Researcher: How does a nanobody grip a patch where small alanines, a proline and aliphatic side chains lie among charged residues? That is the problem posed by this site on the transcriptional regulatory protein DegU from Amycolatopsis.

The target sequence is: MNNSIGSSETAARASVAVAVHSSDVMSKLGMTRLLAAERRFKLLTEASEFAAADVILLIEESVRGETLALPERIRAASPLKTPPRCVIVADDCPESLLLPAIGCGLAALLPRGEIDTGALIRTIAGVSRGAVDLPPPLQACLLAELDRVVNEVLKPRGIMLSGVSAREREVLRLLAEGCDTDEIAAELVYSRSLIKNIIREVMDRYGLRNRSHAVAYAIRRGII

The starting nanobody, our first template, is: QVQLQESGGGLVQPGGSLRLSCAASGFTFKNKLMYWVRQAPEKGLEWVSTIKGFLDKIYYKDSVKGRFTVSRDNAKNTLYLQMNSLKPEDAAQYYCATLLLSEEDVRKYRGQGTQVTVSS

In silico complex, binder last:
């Protein structure tokens, strides 16, 4: 039902579903009223509706673990590759919650006292299209944490920034041991077609011409 | 109690069509996110399509885009999946599903599924 209709009756049709939530009822009501004039937004105020949101707007005095529970649960359960992103309006976010907030889909963090309605509307609309608006300290935190994960989690497990998953690595390792597709499928308890698809995806990703080339590449790069 | 009941599966030849239905009860169907998943032998559950309850935004897995169409009828509390140009790789048990929030929990619900078989 995504028919584009140019009739006058659809000129103000909403294009972004925005869940509005706060632990403070007055903040929720005030924000809902503030945004009500924006015709691009369909405001969702009942929790049972929030799984259908494009953006989750959270308004709090300070970000707490409880603030992140709702978006965390929605993201964990979502069937979409791109579950709803979060815009948080708060005066304070403890440093210990910055990375957890990213894990819950935080895309923008805005102070309550410096925000005007137009800026908030632009931020929400941008986030619905994939934009982010994170303060510089959080950006620095993300880069430091990425560095830590690469060096302390991925590298010790033999995972390179090459983008090779554990499953892909096991297939490559068995190829290097001389196993054919049937033997790999039996060993890993996968279908033959899944093994073939895995090998093809790896070869396509790196421009490899055949399985021997893929094994040689994997060995030379330390992937296996 | 939340119930989802799929129907409309069957045997079809490659290139054929089927229309799956999912009757929903036990919750307010209007505006809820609904989706289809499928499970083929030796594969895990695979997402097929989602229809968001608001604005009826629809998303498809790339491999079914253009061939499958999801829709809903709020008056009948029914979700549909029209499957055209069926291929052998589409053979699977198809389930409809939803995400419902209670006060402090997000619950996934799905039906028992309906079998789609494509003869090769």
């Amino acid at each position: 039902m995504n028919n584009s209709i140019g009739s006058s009756e659809t000129a103000a049709r909403a294009s972004v579903a925005v869940a509005v939530h706060s632990s403070d009822v007055m903040s929720k009501l005030g924000m809902t009223r503030l945004l009500a004039a924006e015709r691009r937004f369909k405001l969702l105020t009942e929790a049972s509706e929030f799984a259908a949101a494009d953006v989750i707007l959270l308004i709090e005095e300070s970000v707490r673990g409880e603030t992140l529970a709702l978006p965390e649960r929605i993201r964990a359960a979502s069937p979409l590759k791109t579950p709803p992103r979060c815009v948080i309006v708060a005066d304070d976010c403890p440093e210990s919650l910055l990375l957890p907030a990213i894990g819950c889909g935080l895309a923008a963090l805005l102070p309550r006292g410096e925000i005007d309605t137009g800026a908030l509307i632009r931020t929400i609309a941008g986030v619905s299209r994939g934009a982010v608006d994170l303060p510089p300290p959080l950006q620095a935190c993300l880069l430091a944490e990425l560095d830590r994960v690469v060096n302390e989690v991925l590298k010790p497990r033999g995972i390179m920034l090459s983008g090779v998953s554990a499953r892909e690595r096991e297939v490559l390792r068995l190829l290097a041991e001389g196993c054919d597709t049937d033997e790999i499928a039996a060993e890993l308890v996968y279908s033959r077609s899944l093994i073939k698809n895995i090998i093809r995806e790896v070869m396509d990703r790196y421009g490899l011409r055949n399985r021997s080339h893929a094994v040689a590449y994997a060995i030379r790069r330390g992937i296996i | 109690q939340v119930q989802l009941q799929e129907s409309g599966g069957g045997l079809v030849q490659p290139g054929g069509s089927l229309r799956l239905s999912c009757a929903a009860s036990g919750f307010t169907f209007k505006n809820k996110l609904m989706y289809w998943v499928r499970q083929a032998p030796e594969k895990g559950l695979e997402w097929v399509s989602t229809i968001k309850g608001f604005l009826d935004k629809i998303y498809y897995k790339d491999s079914v885009k253009g061939r499958f169409t999801v829709s809903r009828d709020n008056a009948k509390n029914t979700l549909y999946l029209q499957m055209n140009s069926l291929k052998p790789e589409d053979a699977a048990q198809y389930y409809c599903a939803t995400l419902l929030l209670s006060e402090e929990d997000v619950r996934k619900y799905r039906g028992q599924g309906t079998q789609v078989t494509v003869s090769s």

Modeller: The structures and binding outcomes here are all computed predictions, not measurements. Numbering runs sequentially along each chain, without an antibody scheme.

Researcher: Would L99I, in CDR3, hurt how the binder sticks?

Modeller: No, it should help, and it enters the template. Either side chain rests against the target's Ala51 and Ala77, but new contacts appear elsewhere, including a backbone hydrogen bond from binder Glu103 to target Arg73. Branching nearer the backbone may seat the loop better.

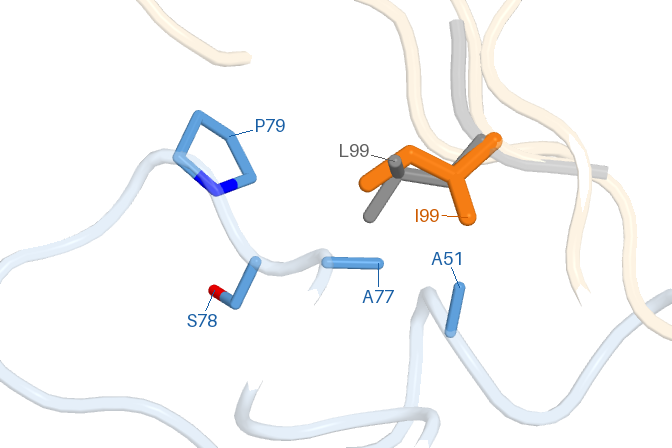
L99I is shown with the old side chain gray, the new one orange, and target residues, including Ala51 and Ala77, blue. Throughout, dashed lines are the polar contacts of just the one model drawn; some don't hold up in repeat predictions, and the text doesn't count them.

Researcher: With K57N in CDR2, would the binder hold more firmly?

Modeller: No, about as firmly in the prediction, so lysine stays. It forms a salt bridge with target Asp54 and a hydrogen bond to the backbone of target Ser15. Asparagine hydrogen-bonds only to Asp54, though new CDR1 contacts with target Glu49 may compensate.

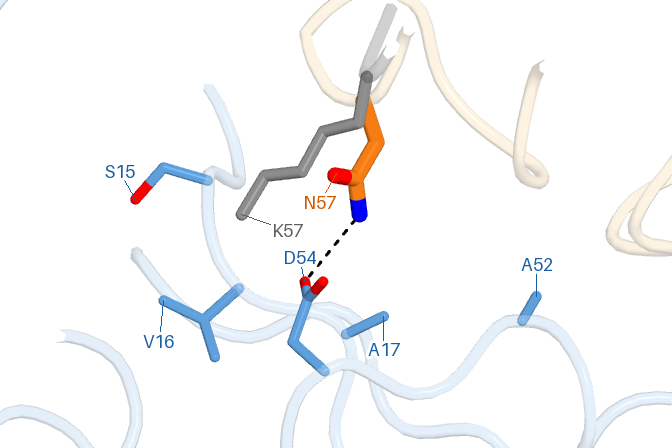
K57N is shown near target Ser15 and Asp54.

Researcher: What does D105E in CDR3 do to the strength of the complex?

Modeller: Nothing notable is predicted, and the template stands. Both acids only graze target Arg73, so the extra length seems to add little.

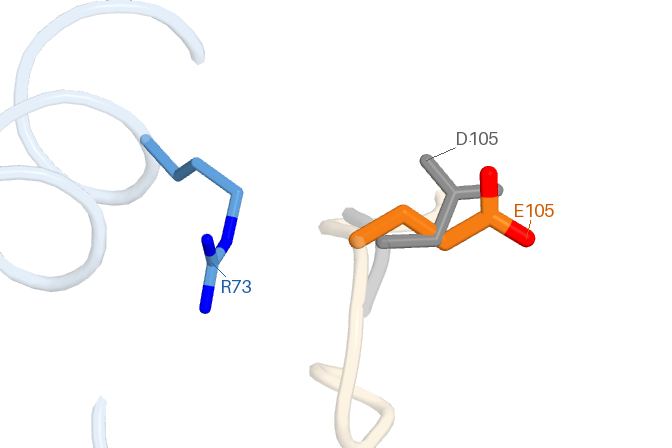
D105E is shown beside target Arg73.

Researcher: What is the net effect of K108Y, also in CDR3?

Modeller: A large predicted loss in binding. Lysine lies against target Ala77, whereas the tyrosine variant cannot be placed reliably. A rigid ring may be a poor substitute for that flexible, charged chain.

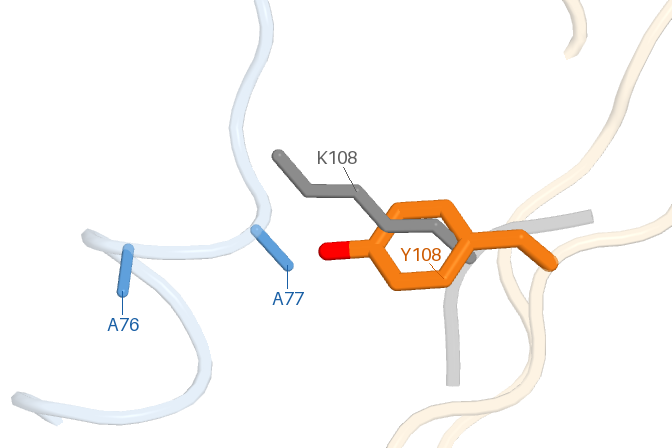
K108Y is shown with target Ala76 and Ala77.

Researcher: Would E104Y, in the same loop, hurt?

Modeller: No, likely no real effect, and it is not adopted. Either residue just brushes target Arg73, which suggests a peripheral position. Binder Glu103 loses its backbone bond to that arginine at no apparent cost.

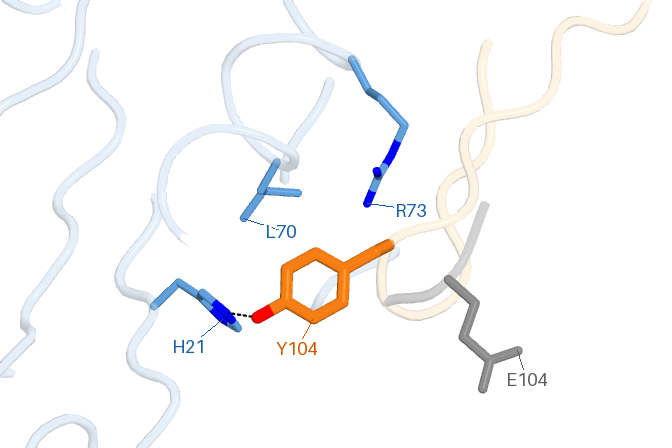
E104Y is shown near target Leu70 and Arg73, with the old binder laid onto the new pose.

Researcher: Would CDR3 hold on more firmly with L101W?

Modeller: No, the predicted hold is far weaker. Leucine nestles against target Ala51 and Ile74, and with tryptophan no dependable pose emerges. The indole is probably too large for the space between those helices.

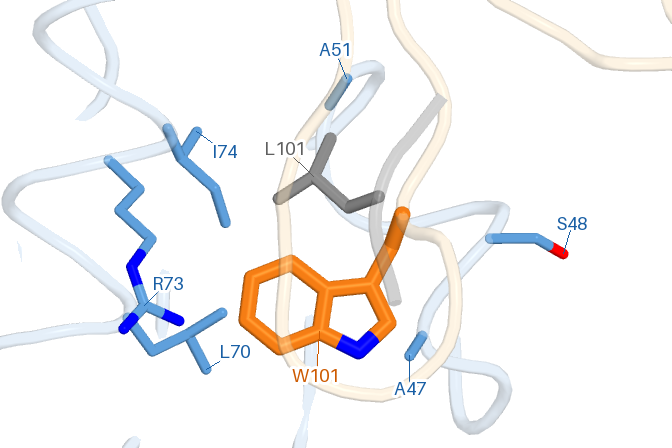
L101W is shown among target Ala47, Ala51 and Ile74.

Researcher: What does the nearby mutation E103D do to the complex?

Modeller: Its computed strength hardly changes, so glutamate remains. The backbone hydrogen bond to target Arg73 fades to a glancing contact, while binder Leu101 trades target Ala51 for Ala47 and Phe50. These shifts may cancel out.

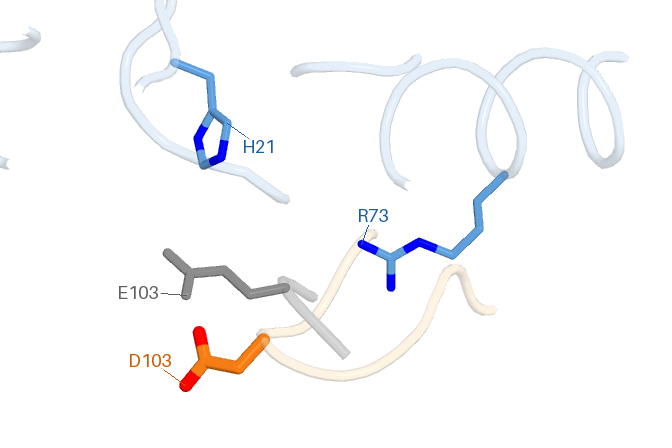
E103D is shown with target His21 and Arg73.

Researcher: What is the net effect of L101V?

Modeller: A predicted gain in binding, and valine joins Ile99 in the template. On the target, it keeps Ile74, exchanges Ala51 for Ala47 and forms a backbone-to-backbone hydrogen bond with Ser48. A shorter hydrophobic side chain may let the main chain approach more closely, outweighing the loss of binder Glu103's backbone bond.

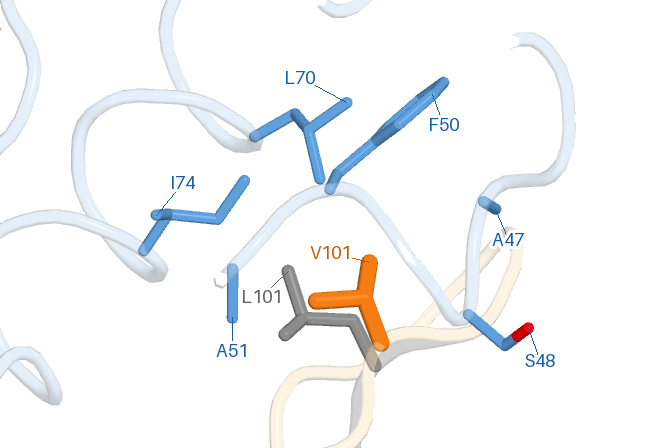
L101V is shown among target Ala47, Ser48 and Ile74.

Researcher: Would F54K in CDR2 hurt binding?

Modeller: Yes, it is predicted to hurt badly. The ring lies across target Lys42, Leu44, Glu49 and Ala52, and the lysine variant has no convincing placement. It presumably gives up a broad nonpolar face while bringing a like charge near Lys42.

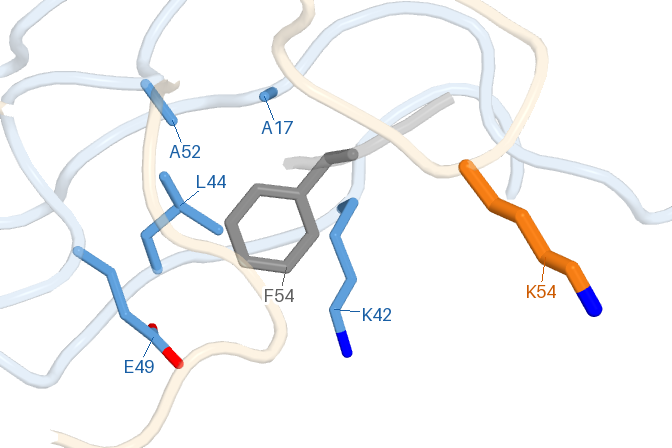
F54K is laid onto the earlier pose, near target Lys42, Leu44 and Glu49.

Researcher: Would L33H in CDR1 give a firmer hold?

Modeller: No, a much weaker one is expected. Leucine sits on the target's Ala51, Ala52 and Pro79, whose side chains offer a polar imidazole no hydrogen-bonding partner. That may be why the variant's pose is uncertain.

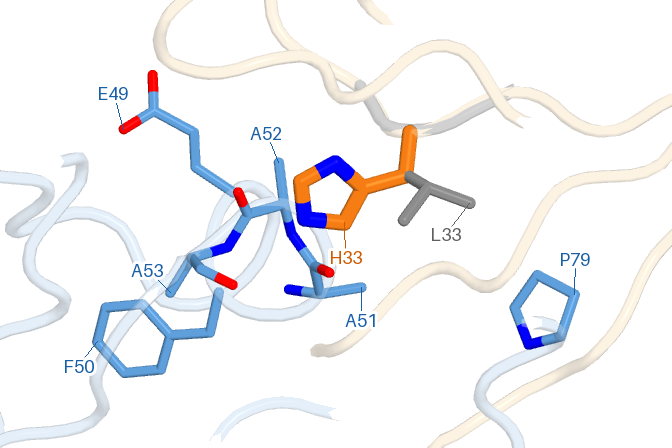
L33H is laid onto the earlier pose, near target Ala51, Ala52 and Pro79.

Researcher: And what does L33V do to the complex?

Modeller: It greatly weakens it in the model. Valine touches the same three residues, but the binder shifts, and its Thr50 and Tyr59 both leave target Leu80. New backbone hydrogen bonds do not make up for this, so leucine's reach seems to matter as well as its hydrophobicity.

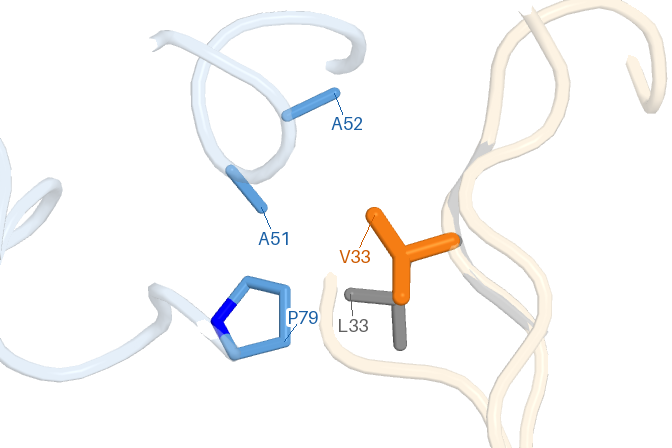
L33V is shown with target Ala51, Ala52 and Pro79, the old binder laid onto the new pose.

Researcher: Back in CDR3, what is the net effect of V101Y?

Modeller: A large loss in computed binding. Valine's fit against target Ala47 and Ile74, with its backbone bond to Ser48, gives way to no trustworthy pose. As in the tryptophan trial, an aromatic side chain appears too bulky.

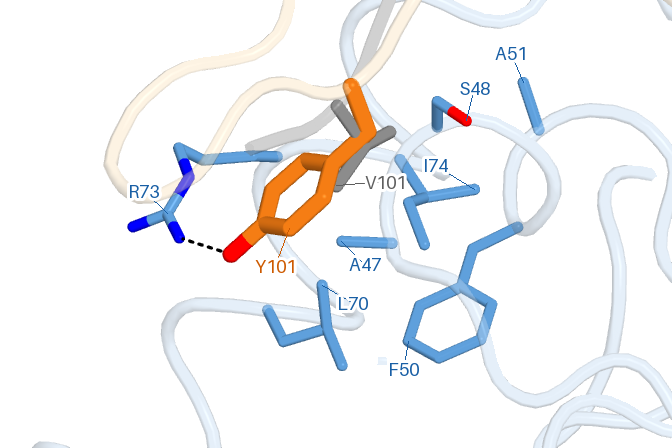
V101Y is shown among target Ala47, Ser48 and Ile74.

Researcher: Would K108E hurt how the binder sticks?

Modeller: Yes, it is predicted to hurt. Lysine's contact with target Ala77 goes, and glutamate finds no lasting replacement. Together with the tyrosine trial, this suggests a preference for lysine's long, slender chain, its positive charge, or both.

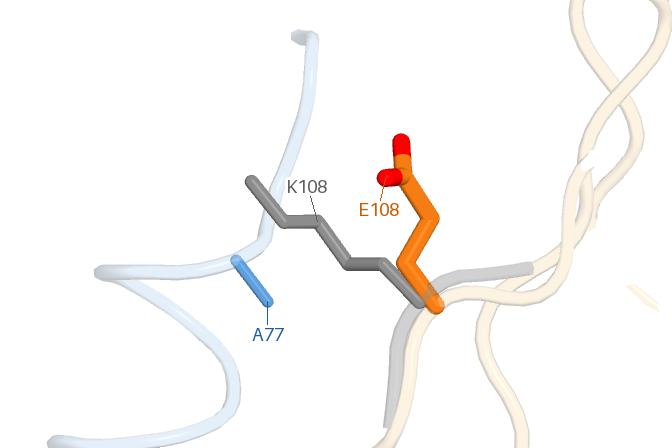
K108E is shown beside target Ala77.

Researcher: With L55G in CDR2, would the binder hold more firmly?

Modeller: Yes, more firmly by prediction, and glycine enters the template. Leucine runs along target Ala14 through Ala17, while glycine makes no persistent contact, so the contacts do not explain the gain. Added backbone freedom is one possibility.

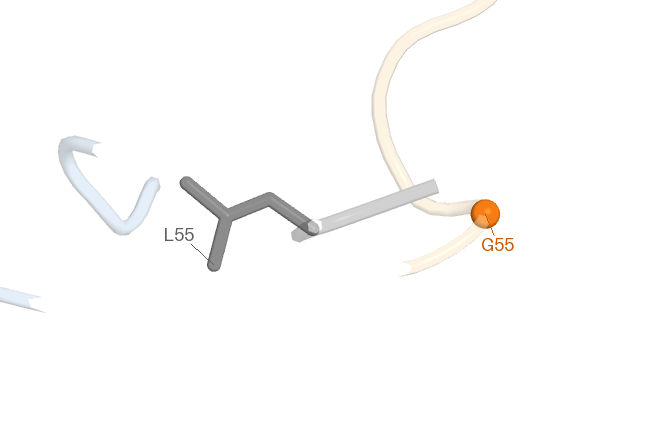
L55G is shown with the old binder laid onto the new pose.

Researcher: What does K32N in CDR1 do to the strength of the complex?

Modeller: It is expected to weaken it. Lysine stretches over target Ser48 and Glu49, whereas asparagine only skims them and Ala52. The shorter, neutral chain probably loses packing, and perhaps some attraction to the glutamate.

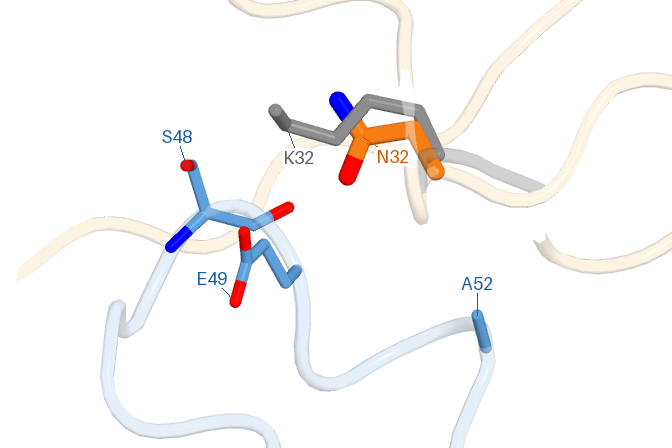
K32N is shown with target Ser48, Glu49 and Ala52.

Researcher: What is the net effect of I99N in CDR3?

Modeller: A large predicted loss. Isoleucine covers target Ala51 and Ala77, while the asparagine variant settles into no clear pose. Burying an amide against methyl groups would likely cost its bonds to water and return little.

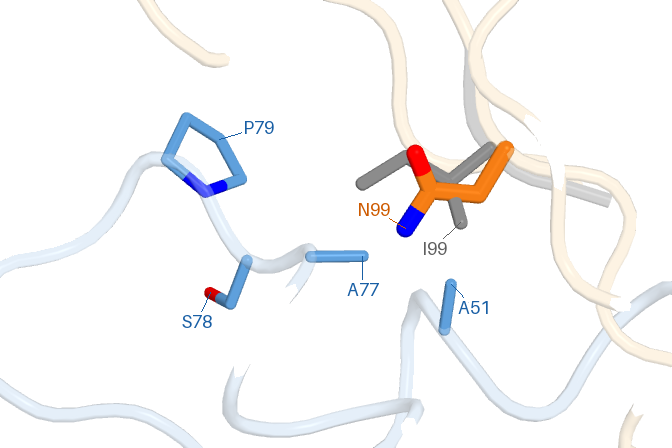
I99N is laid onto the earlier pose, near target Ala51 and Ala77.

Researcher: Would K57L in CDR2 hurt?

Modeller: Yes, severely, according to the model. Leucine scarcely reaches target Ser15 and Asp54, losing both the hydrogen bond and the salt bridge. Since asparagine keeps a bond to Asp54 and is tolerated, a polar partner seems more important here than charge itself.

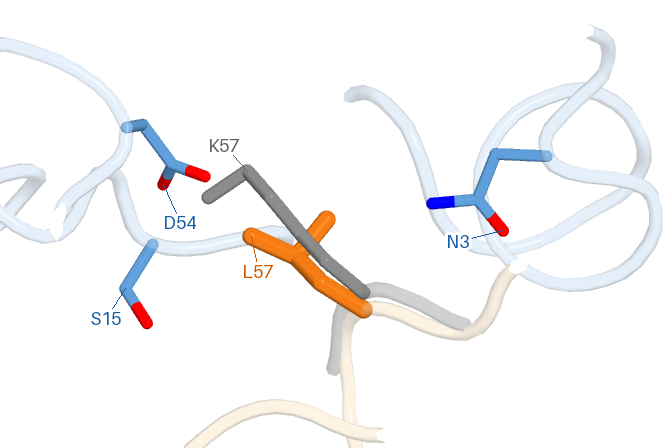
K57L is shown near target Ser15 and Asp54, with the old binder laid onto the new pose.

Researcher: Which design comes out best overall?

Modeller: The template carrying L55G/L99I/L101V. It is predicted to bind far better than the start, though its modelled interface is only moderately certain.

Its sequence is: QVQLQESGGGLVQPGGSLRLSCAASGFTFKNKLMYWVRQAPEKGLEWVSTIKGFGDKIYYKDSVKGRFTVSRDNAKNTLYLQMNSLKPEDAAQYYCATILVSEEDVRKYRGQGTQVTVSS

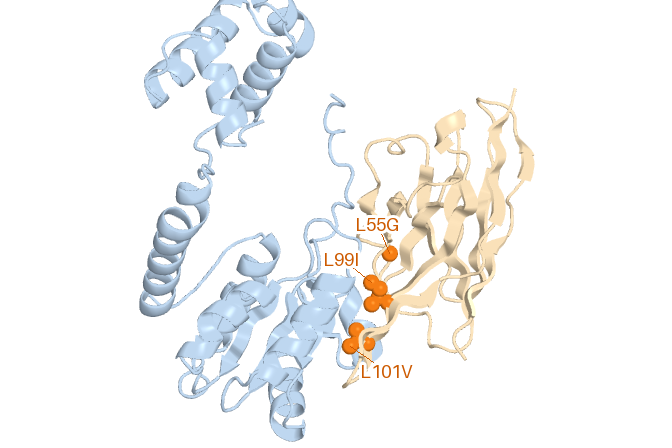
The whole final complex is shown with the target pale blue, the binder pale orange and the mutated positions as orange spheres.

Researcher: So what does this target want from a binder?

Modeller: The predictions favor closely sized aliphatic side chains at the center. The binder's Leu33 covers target Ala51, Ala52 and Pro79, its Ile99 meets target Ala51 and Ala77, and its Val101 fits between target Ala47 and Ile74.

Around these, they favor the binder's Phe54 ring over target Lys42 and Leu44, a hydrogen-bond donor at binder position 57 for target Asp54, long lysines at binder positions 32 and 108, and glycine at 55. Binder positions 103 to 105 tolerate the mutations tried.

In the binder, the predictions argue against aromatics at 101, polar residues at 33 or 99, a shorter chain at 32 or 33, lysine at 54, a nonpolar residue at 57, and tyrosine or glutamate at 108.